Designing a minibinder against small ribosomal subunit protein bS20

The target is small ribosomal subunit protein bS20 from an unclassified Candidatus Omnitrophota bacterium.

Target sequence: MPNTRSAYRQLKKSRKRAQRNKAVRSELKTRIKKMKKLLAENKLQEAEEYFRIVEKRLMQAASKNIIHKNKASRHISRLHTLLNQARNPSTN

Starting minibinder: SDEEDIKEALEDFKEALEELEEMEAEGENPEETREAIRMTKRAIELIEAGKYDEAIDVIIKLVKHLKKYGFSSKIRKLAYIAVFLVGWFLLLQD

Predicted starting complex, target first:
């Protein structure tokens, strides 16, 4: 059998990564819900400005592989498209 | 809960549908408005079925349709709902 100390270290590292990823995902969920609340309150200008914050945080999470970058690239492209449409609805 | 968050987005979509139906009743751009209503109903159906990836694709087409035909007042609301859904779907992917 592999030594028990090495197995213990791998389990501990796995748990620490899982906790960090859960915290980042929880933060992102909260930011997305705040953006939605701004929209529901008809604060469209503030919602648009907050979209910049949400996009930046999602890109940071993807660059740190908290969100799998290769699987997320399609959805980040979708966010870019949607945010551009929301910022400039009449120009394109 | 996750289900409650999706339900809130669905309610926002249903409000957008009501606004489009009011616009149709006013008679402006009836063919383009009718198509937007059809896309909105399809997105709602897909969200209710848990088919979020397909729903996002429909919403992107809907936003582009609204921009093409000058429905600029609807674009931001629908785009923001779609950003919420894309962000949500990203968080479900590991």
């Amino acid at each position: 059998m592999p030594n028990t100390r090495s197995a213990y270290r791998q389990l501990k590292k796995s748990r620490k990564r899982a906790q960090r990823n859960k915290a980042v995902r929880s933060e992102l969920k909260t930011r997305i819900k705040k953006m939605k609340k701004l929209l529901a309150e008809n604060k469209l200008q503030e919602a648009e400005e907050y979209f910049r914050i949400v996009e930046k945080r999602l890109m940071q999470a993807a660059s740190k592989n908290i969100i799998h970058k290769n699987k997320a690239s399609r959805h980040i492209s979708r966010l870019h498209t949607l945010l551009n449409q929301a910022r400039n609805p009449s120009t394109n | 809960s996750d289900e409650e968050d999706i339900k809130e987005a669905l309610e926002d979509f249903k409000e957008a549908l009501e606004e489009l139906e009011e616009m149709e009743a006013e008679g402006e751009n009836p063919e383009e408005t009718r198509e937007a209503i059809r896309m909105t109903k399809r997105a709602i159906e897909l969200i209710e079925a848990g088919k979020y990836d397909e729903a996002i694709d429909v919403i992107i087409k809907l936003v582009k349709h609204l921009k093409k035909y000058g429905f600029s007042s609807k674009i931001r609301k629908l785009a923001y709902i779609a950003v919420f859904l894309v962000g949500w779907f990203l968080l479900l992917q590991d």

The structures are generated by a model, and every effect on binding is predicted from them rather than measured.

What does Y80->H do to the starting design? Y80, in the binder's fourth helix, packs against target L39, L44, E48 and A86. Predicted binding is improved, and this variant becomes the reference, the best design so far, on which the next substitution is made. H80 keeps target L39 and trades the other partners for K36 and A40. Elsewhere, binder K64 and I75 gain contact with target Q85 and A86, respectively, and binder K67 hydrogen-bonds to the backbone of target N84, while the salt bridge from binder E8 to target K36 and the packing of binder F84 on target I32 are lost. A smaller ring probably sits more comfortably against this stretch of target helix.

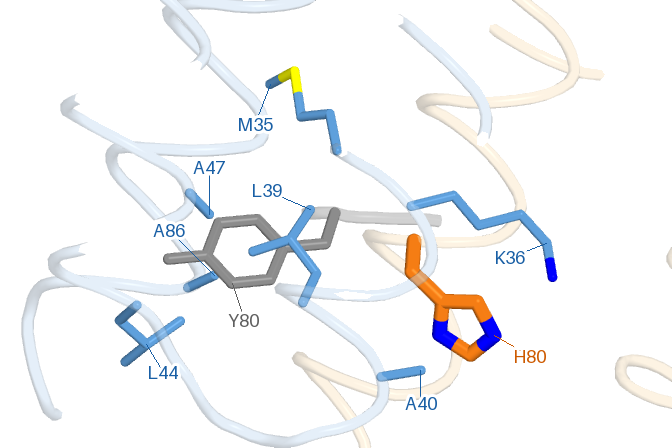
Binder Y80->H near target K36, L39, A40, L44 and A86, with the old side chain in gray, the new one in orange and target residues in blue. In every panel, a dashed line is a polar contact in that particular model; some don't hold up in repeat predictions, and the text doesn't count them.

How does K64->Y fare? K64 lies in the binder's third helix and rests against target Q85. Predicted affinity decreases sharply, and the model cannot place the variant on the target with confidence. A flexible lysine may adapt to this polar surface in a way that a rigid aromatic ring cannot, but there are no reliable new contacts to test that idea.

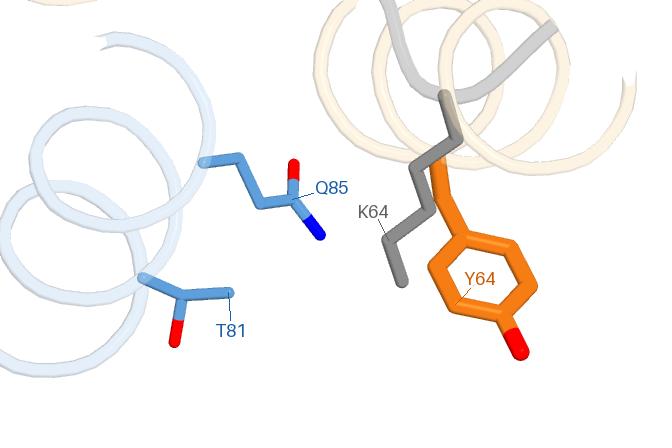
Binder K64->Y with target T81 and Q85.

What happens when K67->A, K68->E and V86->T are made together? In the binder's third helix, K67 hydrogen-bonds to the backbone of target N84 and N88 and lies against Q85, N88 and P89, while K68 has no consistent partner. Binder V86, in the fourth helix, packs against target H75, R78 and L79. The combination is computed to be strongly unfavorable, and no dependable binding arrangement emerges. Alanine cannot make lysine's side-chain hydrogen bonds, glutamate reverses a charge, and threonine brings a hydroxyl into a packed site. Any of these could contribute.

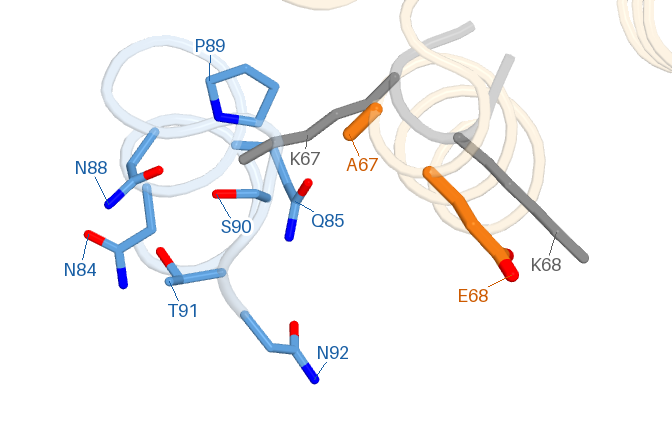
Binder K67->A and K68->E with target N84, Q85 and the stretch from N88 to N92.

What is the effect of R76->I? R76, early in the binder's fourth helix, hydrogen-bonds to target N42 and packs against N42 and L44. Predicted binding is reduced. I76 finds no lasting partner, and the binder shifts on the target. Binder E8 regains its salt bridge to target K36, binder V63 moves from target Q85 to L82, the hydrogen bond from binder K67 moves from the backbone of target N84 to that of Q85, and binder I75 loses target Q85. Isoleucine is probably too short to reach target N42, and its side chain cannot hydrogen-bond.

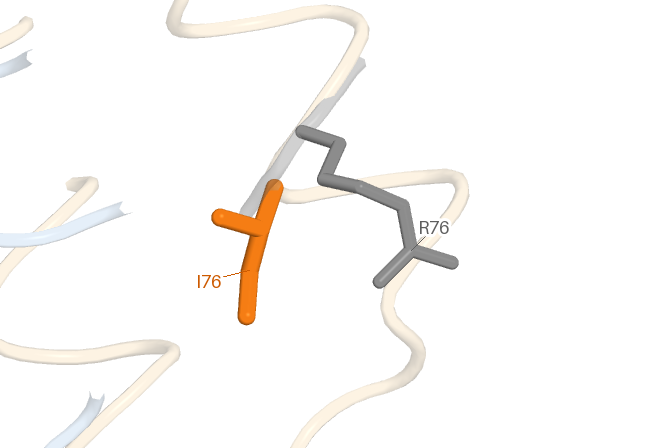
Binder R76->I, with the old binder superimposed on the new pose and no target residue near enough to show.

How does the interface respond to G87->A? G87, in the binder's fourth helix, only grazes target I32. Here predicted affinity decreases, even though the new methyl group packs against I32. Alanine usually suits a helix better than glycine, so neither that tendency nor the added contact explains the result. One possibility is that the two helices approach too closely to take an extra carbon without strain.

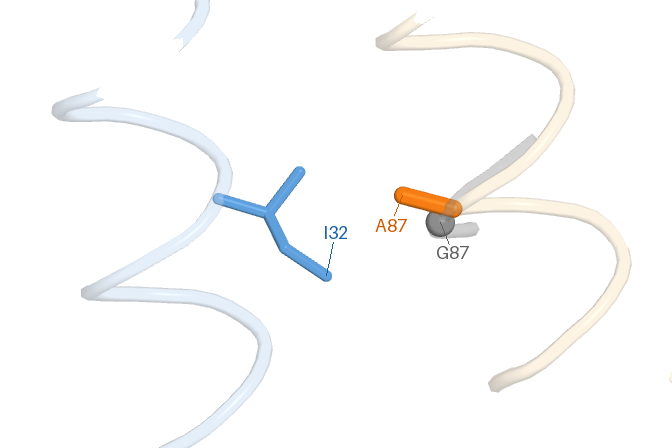
Binder G87->A beside target I32.

What follows from A79->F? A79, also in the binder's fourth helix, makes only glancing contact with target L82. Predicted binding is greatly reduced. The phenylalanine makes no consistent contact with the target. Binder I75 loses target Q85 and A86, and binder K67 loses its hydrogen bond to the backbone of target N84, although binder E8 pairs with target K36 and binder W88 reaches target I32. The ring likely has no room here and disturbs how its neighbors sit.

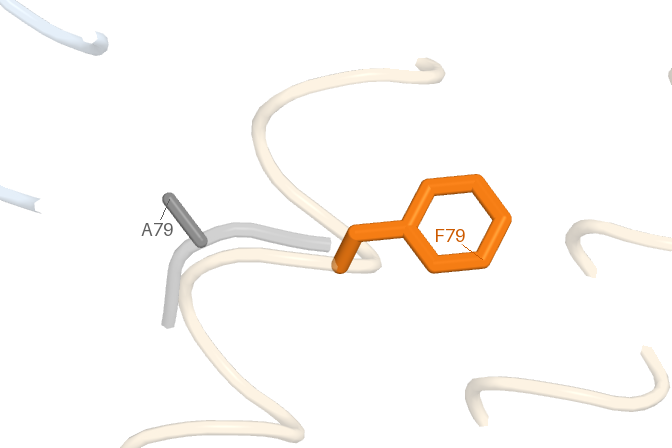
Binder A79->F, with the old binder overlaid on the new pose and no target residue within drawing range.

How do K67->R, H80->P and F84->Q perform as a set? Binder K67 hydrogen-bonds to the backbone of target N84 and N88 and touches Q85, N88 and P89. Binder H80 lies against target K36, L39 and A40, and binder F84, a helical turn further on, against K36. Predicted affinity increases, and all three substitutions pass into the new reference. R67 hydrogen-bonds to the backbone of target Q85 and R87 and packs against Q85, while P80 and Q84 keep their predecessors' partners. Binder I75 loses target Q85, and binder R76 loses target L44.

Arginine is well suited to the exposed carbonyls at the end of a helix, and glutamine is a plausible polar neighbor for lysine. Proline offers a compact ring, though it often strains a helix. Since the three arrive together, none can be credited individually.

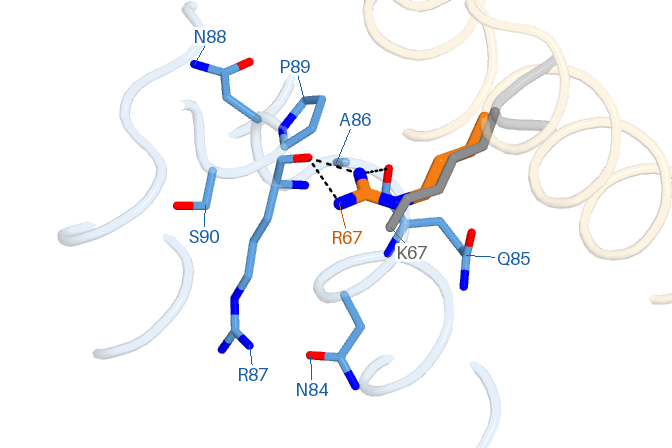
Binder K67->R with target residues N84 through S90.

What comes of Q93->V? Q93 sits in the binder's C-terminal tail and has no regular contact with the target. Predicted binding is essentially unchanged, and the reference keeps glutamine. Valine finds no steady partner either, which suggests that this side chain matters little to the interface.

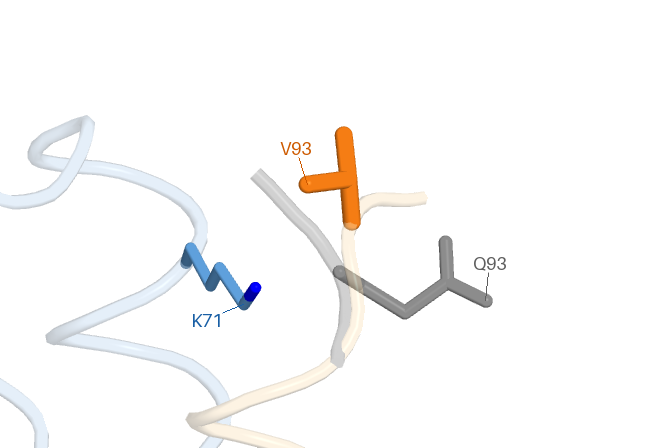
Binder Q93->V with target K71.

How does I60->W affect the complex? I60, in the binder's third helix, packs against target R78 and L82. The substitution is computed to be highly unfavorable. Tryptophan touches the same residues, but binder D53 loses its salt bridges to target R74 and R78 and its backbone hydrogen bond with R78. Binder R67, S72 and I75 pick up target T91, P89 and Q85, respectively. The bulky ring may pry the helix away from the target's arginines, at a cost that the added packing does not repay.

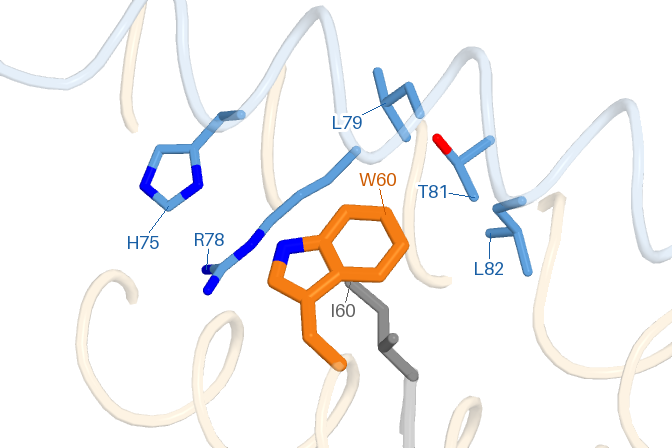
Binder I60->W among target H75, R78, L79, T81 and L82.

What does R76->D do? In the current reference, binder R76 rests against target N42. Predicted affinity decreases steeply, and the variant's placement on the target is uncertain. Although the target is rich in lysine and arginine, the local partner here is a neutral asparagine. Together with the isoleucine result, this suggests that the position needs arginine's reach, and perhaps its positive charge.

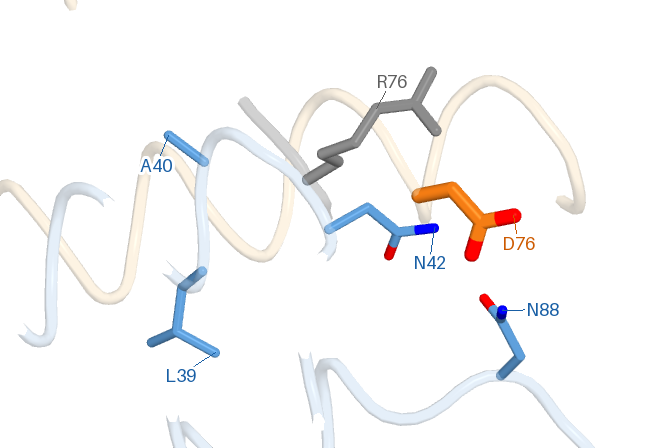
Binder R76->D, superimposed on the earlier design's pose, with target L39, A40, N42 and N88.

What is the effect of I60->T? Binder I60 still lies against target R78 and L82. Predicted binding is severely reduced, with no trustworthy model of the complex. Threonine is branched like isoleucine but smaller and polar, so it probably covers target L82 and the aliphatic stem of R78 poorly. Taken with tryptophan, it points to a site that prefers a medium-sized hydrophobic side chain.

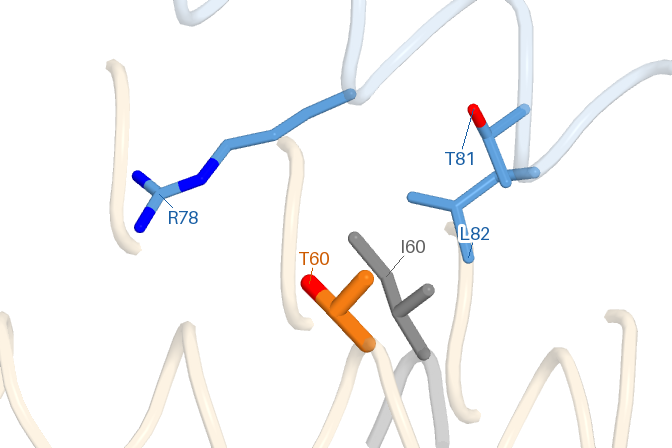
Binder I60->T, placed on the earlier design's pose, with target R78, T81 and L82.

How does L91->Y fare? L91, near the end of the binder's fourth helix, packs against target K29. This substitution is computed to be favorable, and the variant becomes the reference. Y91 keeps target K29 and extends to K22 and S26. Binder W88 also gains contact with target K29, and binder Q93 forms a backbone hydrogen bond with target R25. Tyrosine probably suits this polar edge because its ring can lie along lysine side chains while its hydroxyl tolerates water.

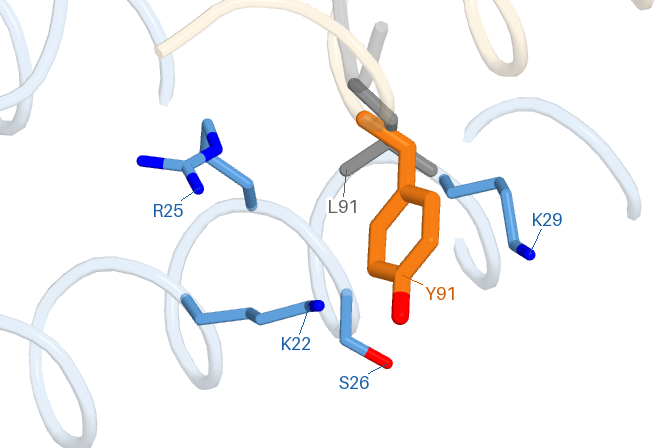
Binder L91->Y with target K22, R25, S26 and K29.

What happens with S72->A? S72, at the start of the binder's fourth helix, makes no sustained contact with the target. Predicted affinity decreases greatly. Alanine makes no such contact either, but binder R67 stops packing against target Q85, and binder Q84 loses a hydrogen bond to target K36 that the reference now has. Direct contacts do not account for this. Serine often caps the start of a helix, so its hydroxyl may help hold the binder in shape.

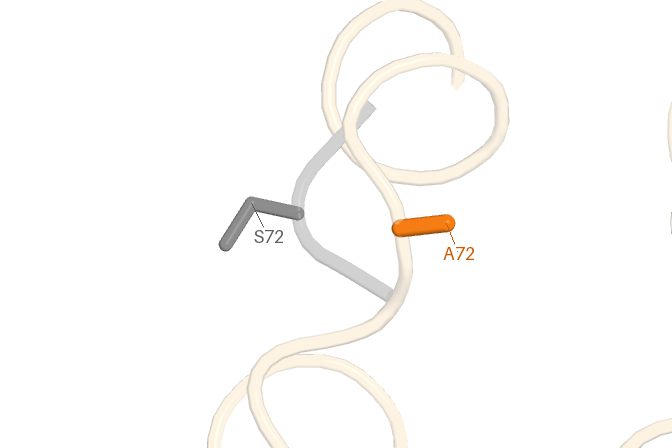
Binder S72->A, with the old binder superimposed on the new pose and no target residue close enough to appear.

How does the design respond to L90->Q? L90, in the binder's fourth helix, packs against target L58 and H75. The change is computed to be very unfavorable, and the model settles on no reliable pose. The likely cause is that a polar amide replaces leucine at a largely hydrophobic contact, giving up water without finding good hydrogen-bond partners.

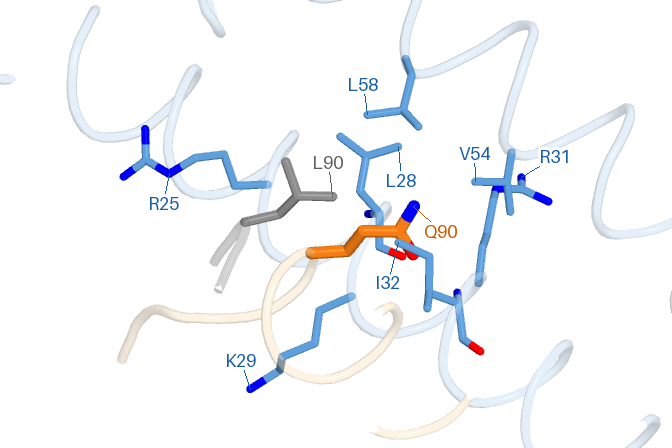
Binder L90->Q, overlaid on the earlier design's pose, with target residues including L28, I32, V54 and L58.

What comes of A82->S? A82, midway along the binder's fourth helix, sits against target L82. Predicted binding is much reduced. Serine still touches that leucine, but binder R76 loses target N42, and binder V83 and Q84 lose, respectively, their packing and hydrogen bond with target K36. A hydroxyl facing leucine is a poor match, and it may unsettle the seating of the whole helix.

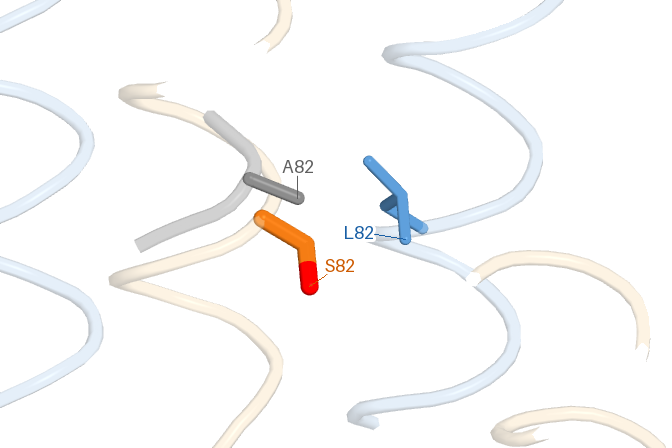
Binder A82->S next to target L82.

How do S72->A, I75->T and G87->A behave together? All lie in the binder's fourth helix, where S72 has no steady partner, I75 packs against target A86, and G87 just brushes target K29 and I32. Predicted affinity decreases. A72 remains without a partner, T75 touches target Q85 instead of A86, and A87 packs against target K29 and I32. Binder D2 gains a salt bridge to target K33, while binder R76 and W88 lose target N42 and K29, respectively. Both alanine substitutions are unfavorable alone, yet this loss is milder than for S72->A by itself, so the effects do not seem simply to add. The threonine's share is unknown.

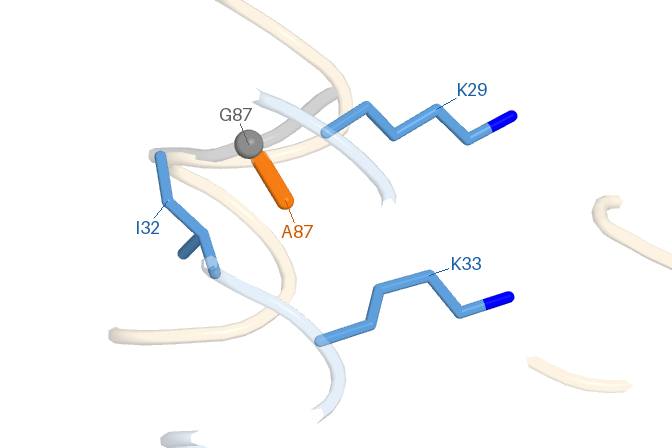
Binder G87->A with target K29, I32 and K33.

What is the result of combining S72->A, F89->D and L90->I? Binder S72 has no regular target contact, binder F89 packs against target H75, and binder L90 against target L58 and H75. Predicted binding is drastically reduced, and the complex cannot be modelled with confidence. Aspartate removes an aromatic surface from target H75, and isoleucine reshapes a hydrophobic contact. However, S72->A causes a large loss on its own, so neither of the others can be blamed separately.

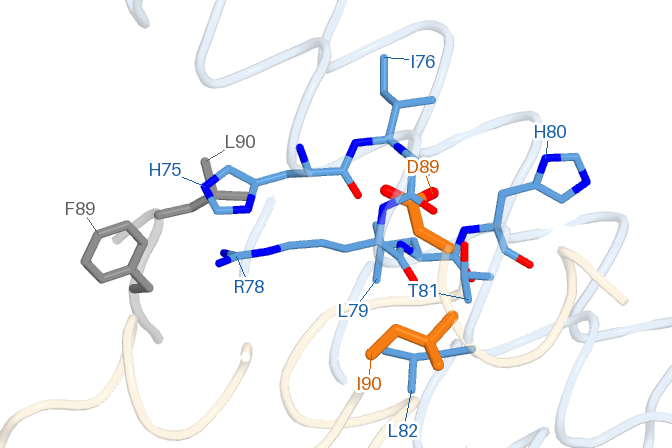
Binder L90->I and F89->D, superimposed on the earlier design's pose, with target residues H75 through L82.

The best design overall is the L91->Y variant, which differs from the start by K67->R, Y80->P, F84->Q and L91->Y. Its predicted binding is greatly improved over the starting design, and its interface is modelled with confidence.

Final minibinder: SDEEDIKEALEDFKEALEELEEMEAEGENPEETREAIRMTKRAIELIEAGKYDEAIDVIIKLVKHLRKYGFSSKIRKLAPIAVQLVGWFLYLQD

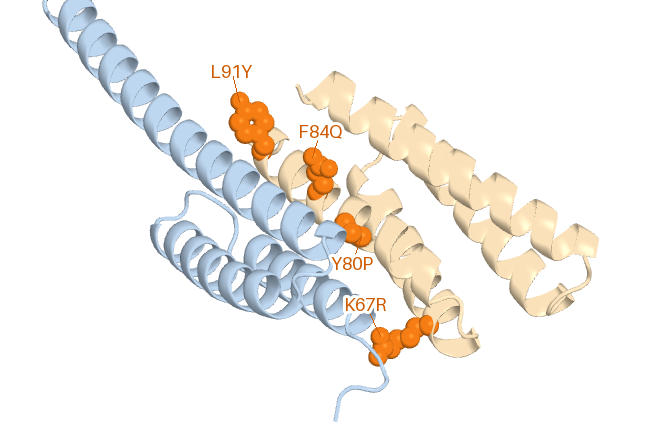
The complete final complex, with the target in pale blue, the binder in pale orange and the side chains that differ from the start as orange spheres.

For this target, the predictions favor a closely fitted hydrophobic center on the binder's third and fourth helices. Binder I60 and A82 meet target L82, and binder L90 meets target L58 and H75. Making any of these polar is strongly unfavorable. Binder V83, V86 and F89 extend the packing over target M35, H75 and L79, though none is varied alone. Extra bulk is disfavored at binder positions 60, 79 and 87, where isoleucine, alanine and glycine fare best.

Around that center, the best model pairs binder D53 and D57 with target R74 and R78, and binder D2 and D5 with target K29 and K33. The predictions favor keeping long, basic side chains at binder positions 64 and 76, facing target Q85 and N42, and placing tyrosine at 91, along target K22, S26 and K29. Binder position 80 does better with a ring smaller than tyrosine, with the support for P80, R67 and Q84 applying only to the set. The predictions also favor preserving binder S72 despite its lack of direct contact, and avoiding the assumption that an extra contact or negative charge will help wherever it is added.